Mutating a nanobody against the ribonuclease VapC22

VapC22 is a bacterial ribonuclease, and the binder considered here is a nanobody, a single antibody domain with three binding loops, CDR1 to CDR3. Its site on the target is a largely helical surface where hydrophobic side chains lie among charged ones. Each trial below mutates the parent, meaning the best design so far, and is compared with it. All structures and outcomes are computed from models of the interface, not measured.

The target sequence is: MKLLLDTHTLLWLVEGDAKLTERAADVVADSEAELFLSPASCWELGIKVGLGKIQLQEPLVDYLHDAVRLYELTVLPIGFAHVARVATLPHHHKDPFDRLLVAQALENGLTLLSGDKQLDAYGVARIW

The starting nanobody sequence is: QVQLVESGGGLVQAGGSLRLSCAASGFYFSSRMMAWFRRAPGKEREFVAAIIVLVGKTYYADSVKGRFTISRDHAKNTVSLQMNSLRPEDTAVYYCAAPERLSSRYYRPEVYDYWGQGTRVTVSA

Predicted starting complex, target first:
Amino acid sequence: MKLLLDTHTLLWLVEGDAKLTERAADVVADSEAELFLSPASCWELGIKVGLGKIQLQEPLVDYLHDAVRLYELTVLPIGFAHVARVATLPHHHKDPFDRLLVAQALENGLTLLSGDKQLDAYGVARIW
Amino acid sequence: QVQLVESGGGLVQAGGSLRLSCAASGFYFSSRMMAWFRRAPGKEREFVAAIIVLVGKTYYADSVKGRFTISRDHAKNTVSLQMNSLRPEDTAVYYCAAPERLSSRYYRPEVYDYWGQGTRVTVSA
């Protein structure tokens, strides 16, 4: 299964947080799982760290490198097709990071690993 | 609070096998990295093996590769170290450890926030 993480899911995986459901943990643990990370989520995390809303115990770049290496994440570049897809999405909500993740998931046939039920309105596959 | 309790140490002849176990409590086990370290008499703690519990990815010190196997049991919140083809130089106190957060520096004891009391392994010639 090809899974695209949102920003909160990345944090919950690295921090060992209980908010990661048993279902989400099971799909991540599957030996056939392919885990993807968007630069959009990395950017959102950078903003939150810069605003002091999230405090990391190491520099952000080291945090991201550790997560990518240890969980074998594939960083999925943002391409023109993803950007174009965002422009045609219904306006169910305003979060630009979420809208870009939805576009990437739809274009690449990925399932969102996200606790945000509001994303279901876009018709994207989501597990939590 | 977090507790790590090792068991399974003992005396074994060279070429023999032992299985160590580490019972973990007080944190969410499935999203953790767990490690084994050892300390021989007169030496500093050295890395033996680590596992990312959720995905089962493992890491080994070169000196134990092919002989030792780290594994996890999600249902029992335990990590095990199967030690085969034991040598006298494997004699040490073995410690289970866990960091607060994942780190690519898993081979460094300074990364680990939680430690067990240790279990002694003696390998006789």

Residues are numbered sequentially along each chain, not by an antibody scheme. In the starting model, the binder's CDR2 places I52 against target L70 and Y71, L54 against A25 and V28, V55 against Y71 and Y59 against L70, while its K57 forms a salt bridge with target E72. From CDR3, L102 rests on target V14, L70 and Y71, S104 hydrogen bonds to target D66, and R101 pairs with target E15 and touches Q57. In CDR1, Y28 and S31 meet target A18 and G16, respectively.

Trial 1, V55N/S104R, is predicted to be damaging. The variant cannot be placed reliably on the target, so any explanation rests on the parent's contacts. Asparagine puts a polar amide where binder V55 lies against target Y71, and arginine puts a long chain where a small serine bonds to target D66. Either could be responsible, and neither is kept.

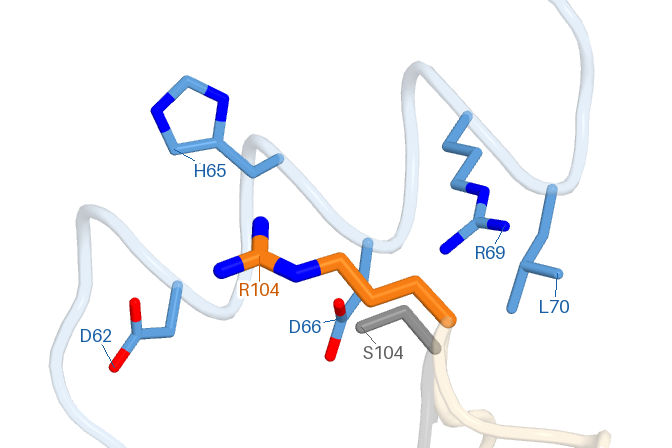
S104R is shown near target D66, R69 and L70, with the old side chain gray, the new one orange and target residues blue, as in all the close-ups. Each close-up shows one of several predicted models, with close polar atoms joined by dashes; some don't hold up in repeat predictions, and the text doesn't count them.

Trial 2 makes S31L/S103T and is predicted to be strongly advantageous. The local contacts do not explain why: binder S31 touches target G16 whereas L31 has no consistent partner, and position 103 only grazes target L70 before and after. The modelled pose does shift, with binder L54 now lying on target G16, D17 and A18. The gain cannot be assigned to either mutation alone, and both pass into the new parent.

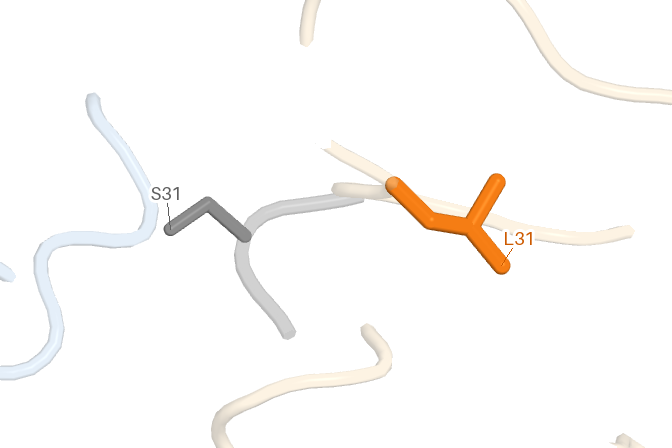
S31L is shown with the old binder laid onto the new pose, and no target residue is close enough to be drawn.

In trial 3, L102F/T103R is predicted to be severely damaging. The parent's L102 sits against both V14 and L70 of the target, linking two helical parts of the site, while the variant has no dependable pose. A rigid aromatic ring may fit that space poorly, or arginine may crowd a spot where threonine only brushes the target. The parent stands.

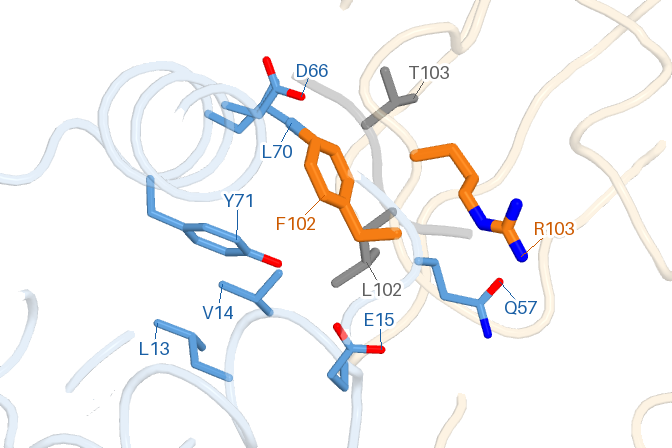
L102F/T103R is shown with target residues including V14, D66, L70 and Y71.

Trial 4 introduces I52E/Y59D, which is also predicted to be severely damaging. In the parent, I52 covers target L70 and Y71, and Y59 both lies against L70 and hydrogen bonds to its backbone. The variant yields no trustworthy complex. A likely reason is that two carboxylates, which are costly to remove from water, replace the side chains covering a hydrophobic patch. Both are discarded.

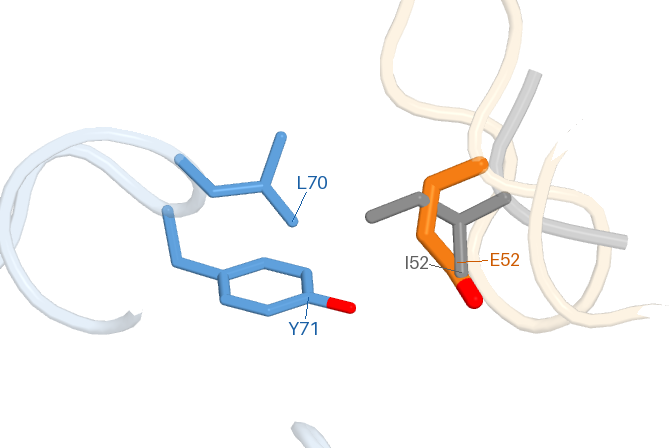
I52E is shown beside target L70 and Y71.

The mutations of trial 5, L31I/R105S, are predicted to be tolerated, leaving the design about level with its parent. Neither binder position holds a lasting contact with the target before or after, which fits the neutral result. Elsewhere, binder R101 loses its contact with target Q57 at no evident cost. The parent keeps L31 and R105.

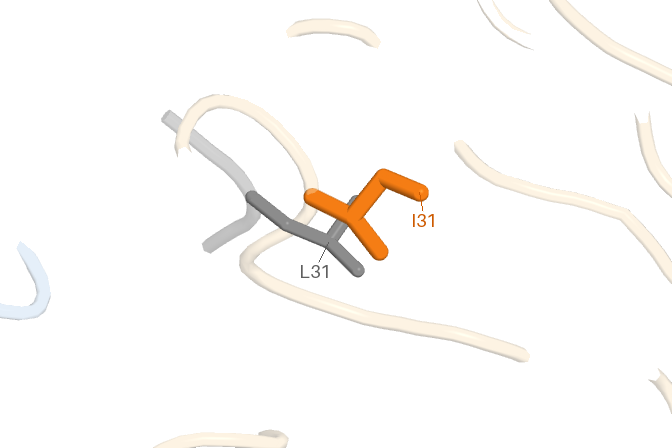
L31I is shown with no target residue near enough to be drawn.

For trial 6, L54K/R101Y, the prediction is severe damage. Lysine brings a charge to the place where binder L54 lies along the target loop from G16 to A18, and tyrosine replaces the flexible arginine that reaches target Q57. The variant's placement is too uncertain to show which change matters more, and the parent is retained.

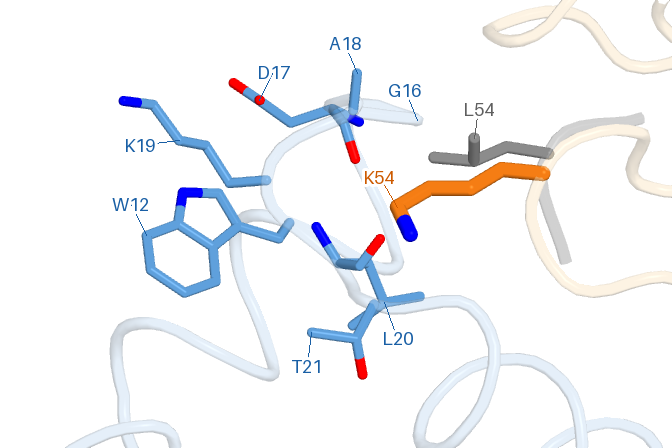
L54K is shown near target G16, D17, A18 and L20, with the variant laid onto the parent's pose.

Trial 7, F29D/L54F, is predicted to be advantageous. Binder position 29 has no stable target contact as either residue. At position 54, leucine's contacts with target G16, D17 and A18 give way to phenylalanine's with L13 and G16. The larger ring thus reaches a hydrophobic helix residue while staying against glycine, whose lack of a side chain lets a flat group approach the backbone. This is a plausible source of the gain, although an indirect contribution from F29D cannot be excluded. Both mutations are carried forward.

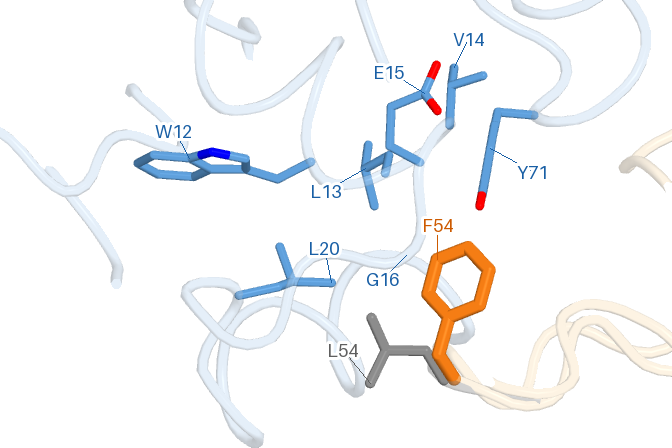
L54F is shown with target residues including W12, L13, G16 and L20.

Trial 8 tests I52M/R101L, and the pair is predicted to be damaging. Binder M52 still touches target L70 and Y71, and L101 still touches target Q57, but leucine cannot make arginine's hydrogen bonds to that residue. Nearby, binder F54 trades target L13 for D17, and V55 loses target V28 and A29. A new salt bridge between binder R32 and target E15 apparently does not make up for the lost packing and hydrogen bonds. The parent is unchanged.

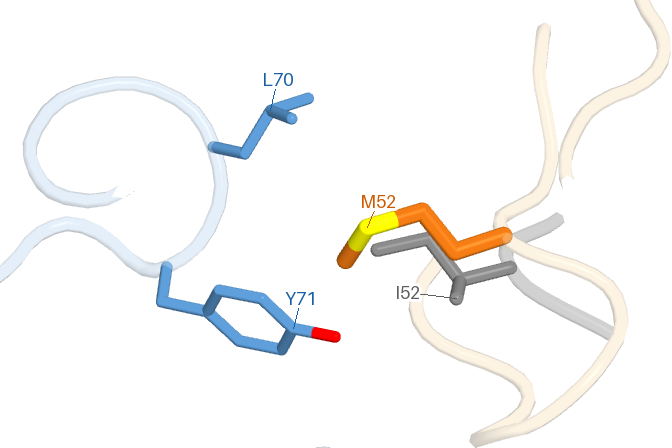
I52M is shown next to target L70 and Y71.

In trial 9, R32K/P99M is predicted to be advantageous. Binder R32 hydrogen bonds to the backbone of target E15, whereas K32 bonds to the backbone of the neighboring G16. Position 99 makes no steady contact in either form, and the contacts of binder V55 with target Y71 and of binder R101 with target Q57 disappear. These changes do not clearly account for the gain. Lysine may suit the target loop better, or removing proline may let CDR3 settle differently. The variant becomes the parent.

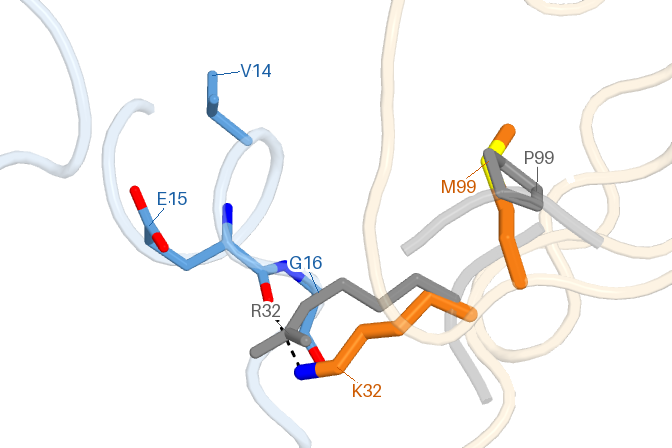
R32K/P99M is shown with target V14, E15 and G16.

Trial 10 makes V55I/S104H, a combination predicted to be damaging. Binder I55 keeps valine's contacts with target A25, V28 and A29 and adds L20 and Y71. Binder H104 hydrogen bonds to target D66 and R69, and Y106 comes to rest on target L70. However, the bond from the binder's backbone at position 104 to D66 is gone. That loss, or crowding by the larger side chains, may outweigh the additions, so more contacts need not mean a better fit. Neither mutation is adopted.

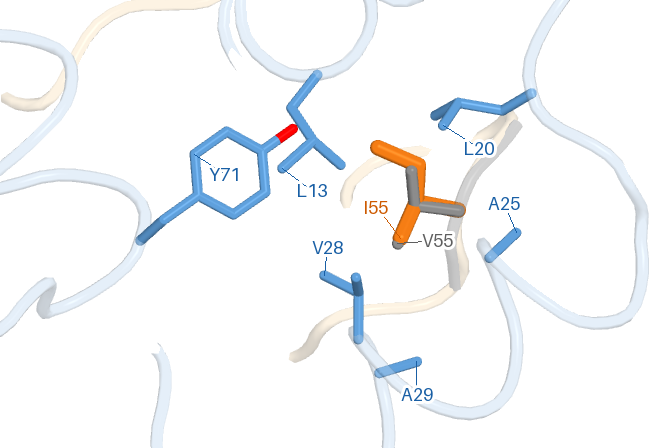
V55I is shown among target L13, L20, A25, V28, A29 and Y71.

Severe damage is predicted for trial 11, S104A/Y106R. Binder A104 still lies against target R69 and L70, but both the side-chain and backbone hydrogen bonds to target D66 are lost. Position 106 stays at the fringe of the interface, although arginine there brings a positive charge near target R69. Losing the bonds to D66 is the most direct explanation, with charge repulsion a possible addition. The parent keeps S104 and Y106.

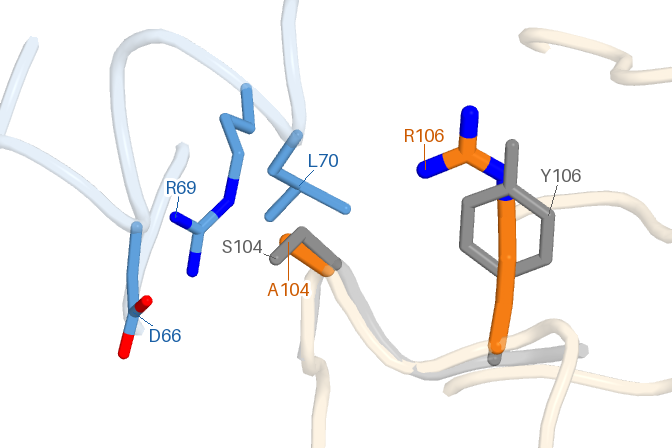
S104A/Y106R is shown with target D66, R69 and L70.

Trial 12, I52V/V55I, is predicted to be damaging, even though each side chain changes by only one carbon. The shortened binder residue 52 leaves target L70 and scarcely reaches Y71. The lengthened residue 55 gains target L13 but gives up A29. Bulk added at one position apparently cannot replace bulk removed at the other, and the parent stays.

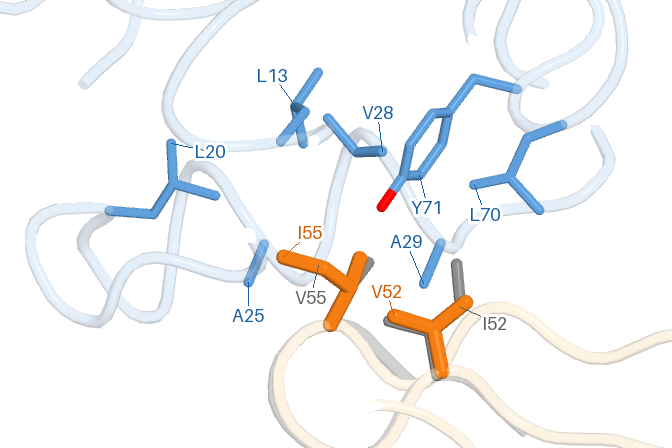
I52V/V55I is shown with target residues including L13, A25, V28, L70 and Y71.

Trial 13 introduces I52W/Y59F and is predicted to be severely damaging. No reliable arrangement of the two proteins emerges. Tryptophan may be too large for the place that binder I52 occupies on target L70 and Y71, and phenylalanine lacks the hydroxyl with which binder Y59 can bond to the backbone of L70. The pair is dropped.

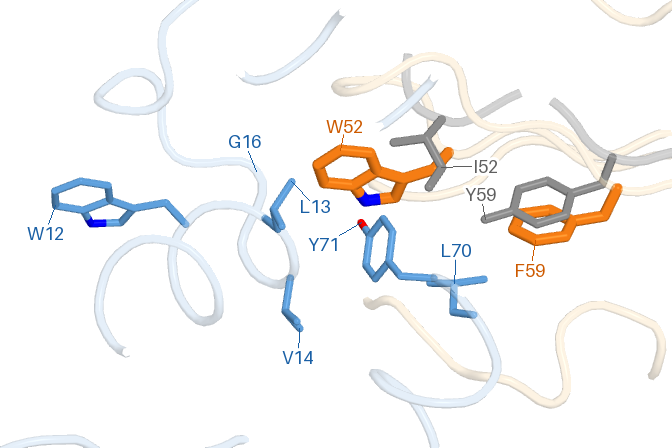
I52W/Y59F is shown with target residues including L13, V14, L70 and Y71.

With V55W/T103Y, trial 14 is likewise predicted to be severely damaging. Binder W55 hydrogen bonds to the backbone of target L13 and spreads over L13, G16, D17, L20, A25 and Y71, but no longer meets V28 or A29. Binder Y103 presses on target D66. Meanwhile the binder loses the bond from K32 to target G16, the packing of I52 on target L70 and the backbone bond from S104 to target D66. The large rings seem to make their contacts by displacing established ones, and the parent is kept.

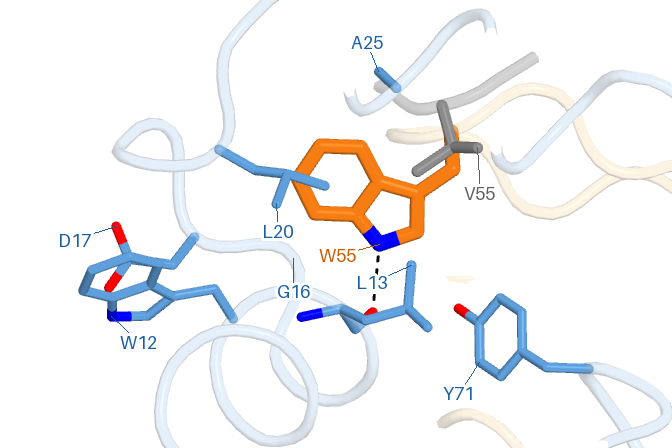
V55W is shown with target residues including L13, G16, D17, L20 and A25.

In trial 15, M33W/K57F is predicted to be severely damaging. The parent's K57 lies along target Y71 and pairs with target E72, while its M33 only skims target L70. The variant's position on the target is uncertain, but phenylalanine cannot form the salt bridge, and tryptophan may crowd the binder residues around L70. Neither is carried forward.

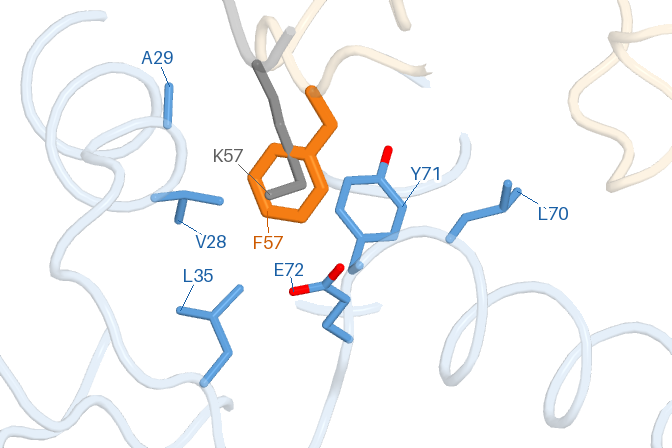
K57F is shown with target residues including V28, L70, Y71 and E72.

The best design overall is the product of trial 9, which differs from the start by F29D/S31L/R32K/L54F/P99M/S103T. Together these mutations are predicted to be strongly advantageous, and the interface is modelled with confidence.

Its sequence is: QVQLVESGGGLVQAGGSLRLSCAASGFYDSLKMMAWFRRAPGKEREFVAAIIVFVGKTYYADSVKGRFTISRDHAKNTVSLQMNSLRPEDTAVYYCAAMERLTSRYYRPEVYDYWGQGTRVTVSA

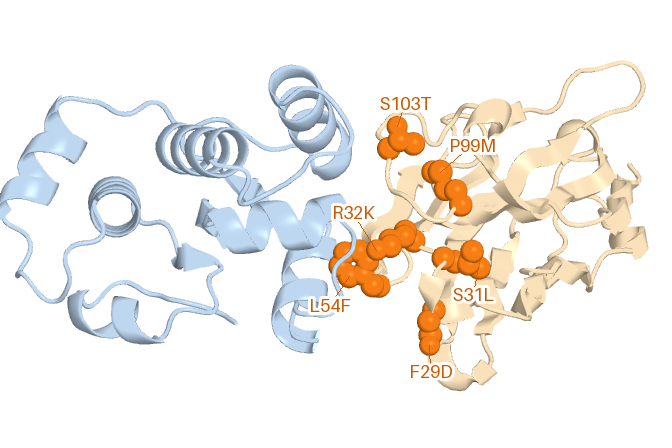
The whole final complex is shown with the target pale blue, the binder pale orange and the side chains that differ from the start as orange spheres.

Because every trial changes two residues, the preferences of single positions remain inferences. The predictions favor a binder that covers the target's hydrophobic surface with closely sized side chains: I52 on target L70 and Y71, L102 on target V14 and L70, a compact V55 on target A25, V28 and A29, and an aromatic F54 on target L13, G16 and L20. Around these, they favor specific polar partners: a small S104 hydrogen bonding to target D66, a positive K57 opposite target E72, and Y59 and K32 bonding to the target backbone at L70 and G16, respectively. They disfavor variants that put charged or polar groups at binder positions 52, 54 or 55, resize I52, add bulk at 55 or much larger side chains at 102 to 104, or give up the polar links to target D66, L70 and E72.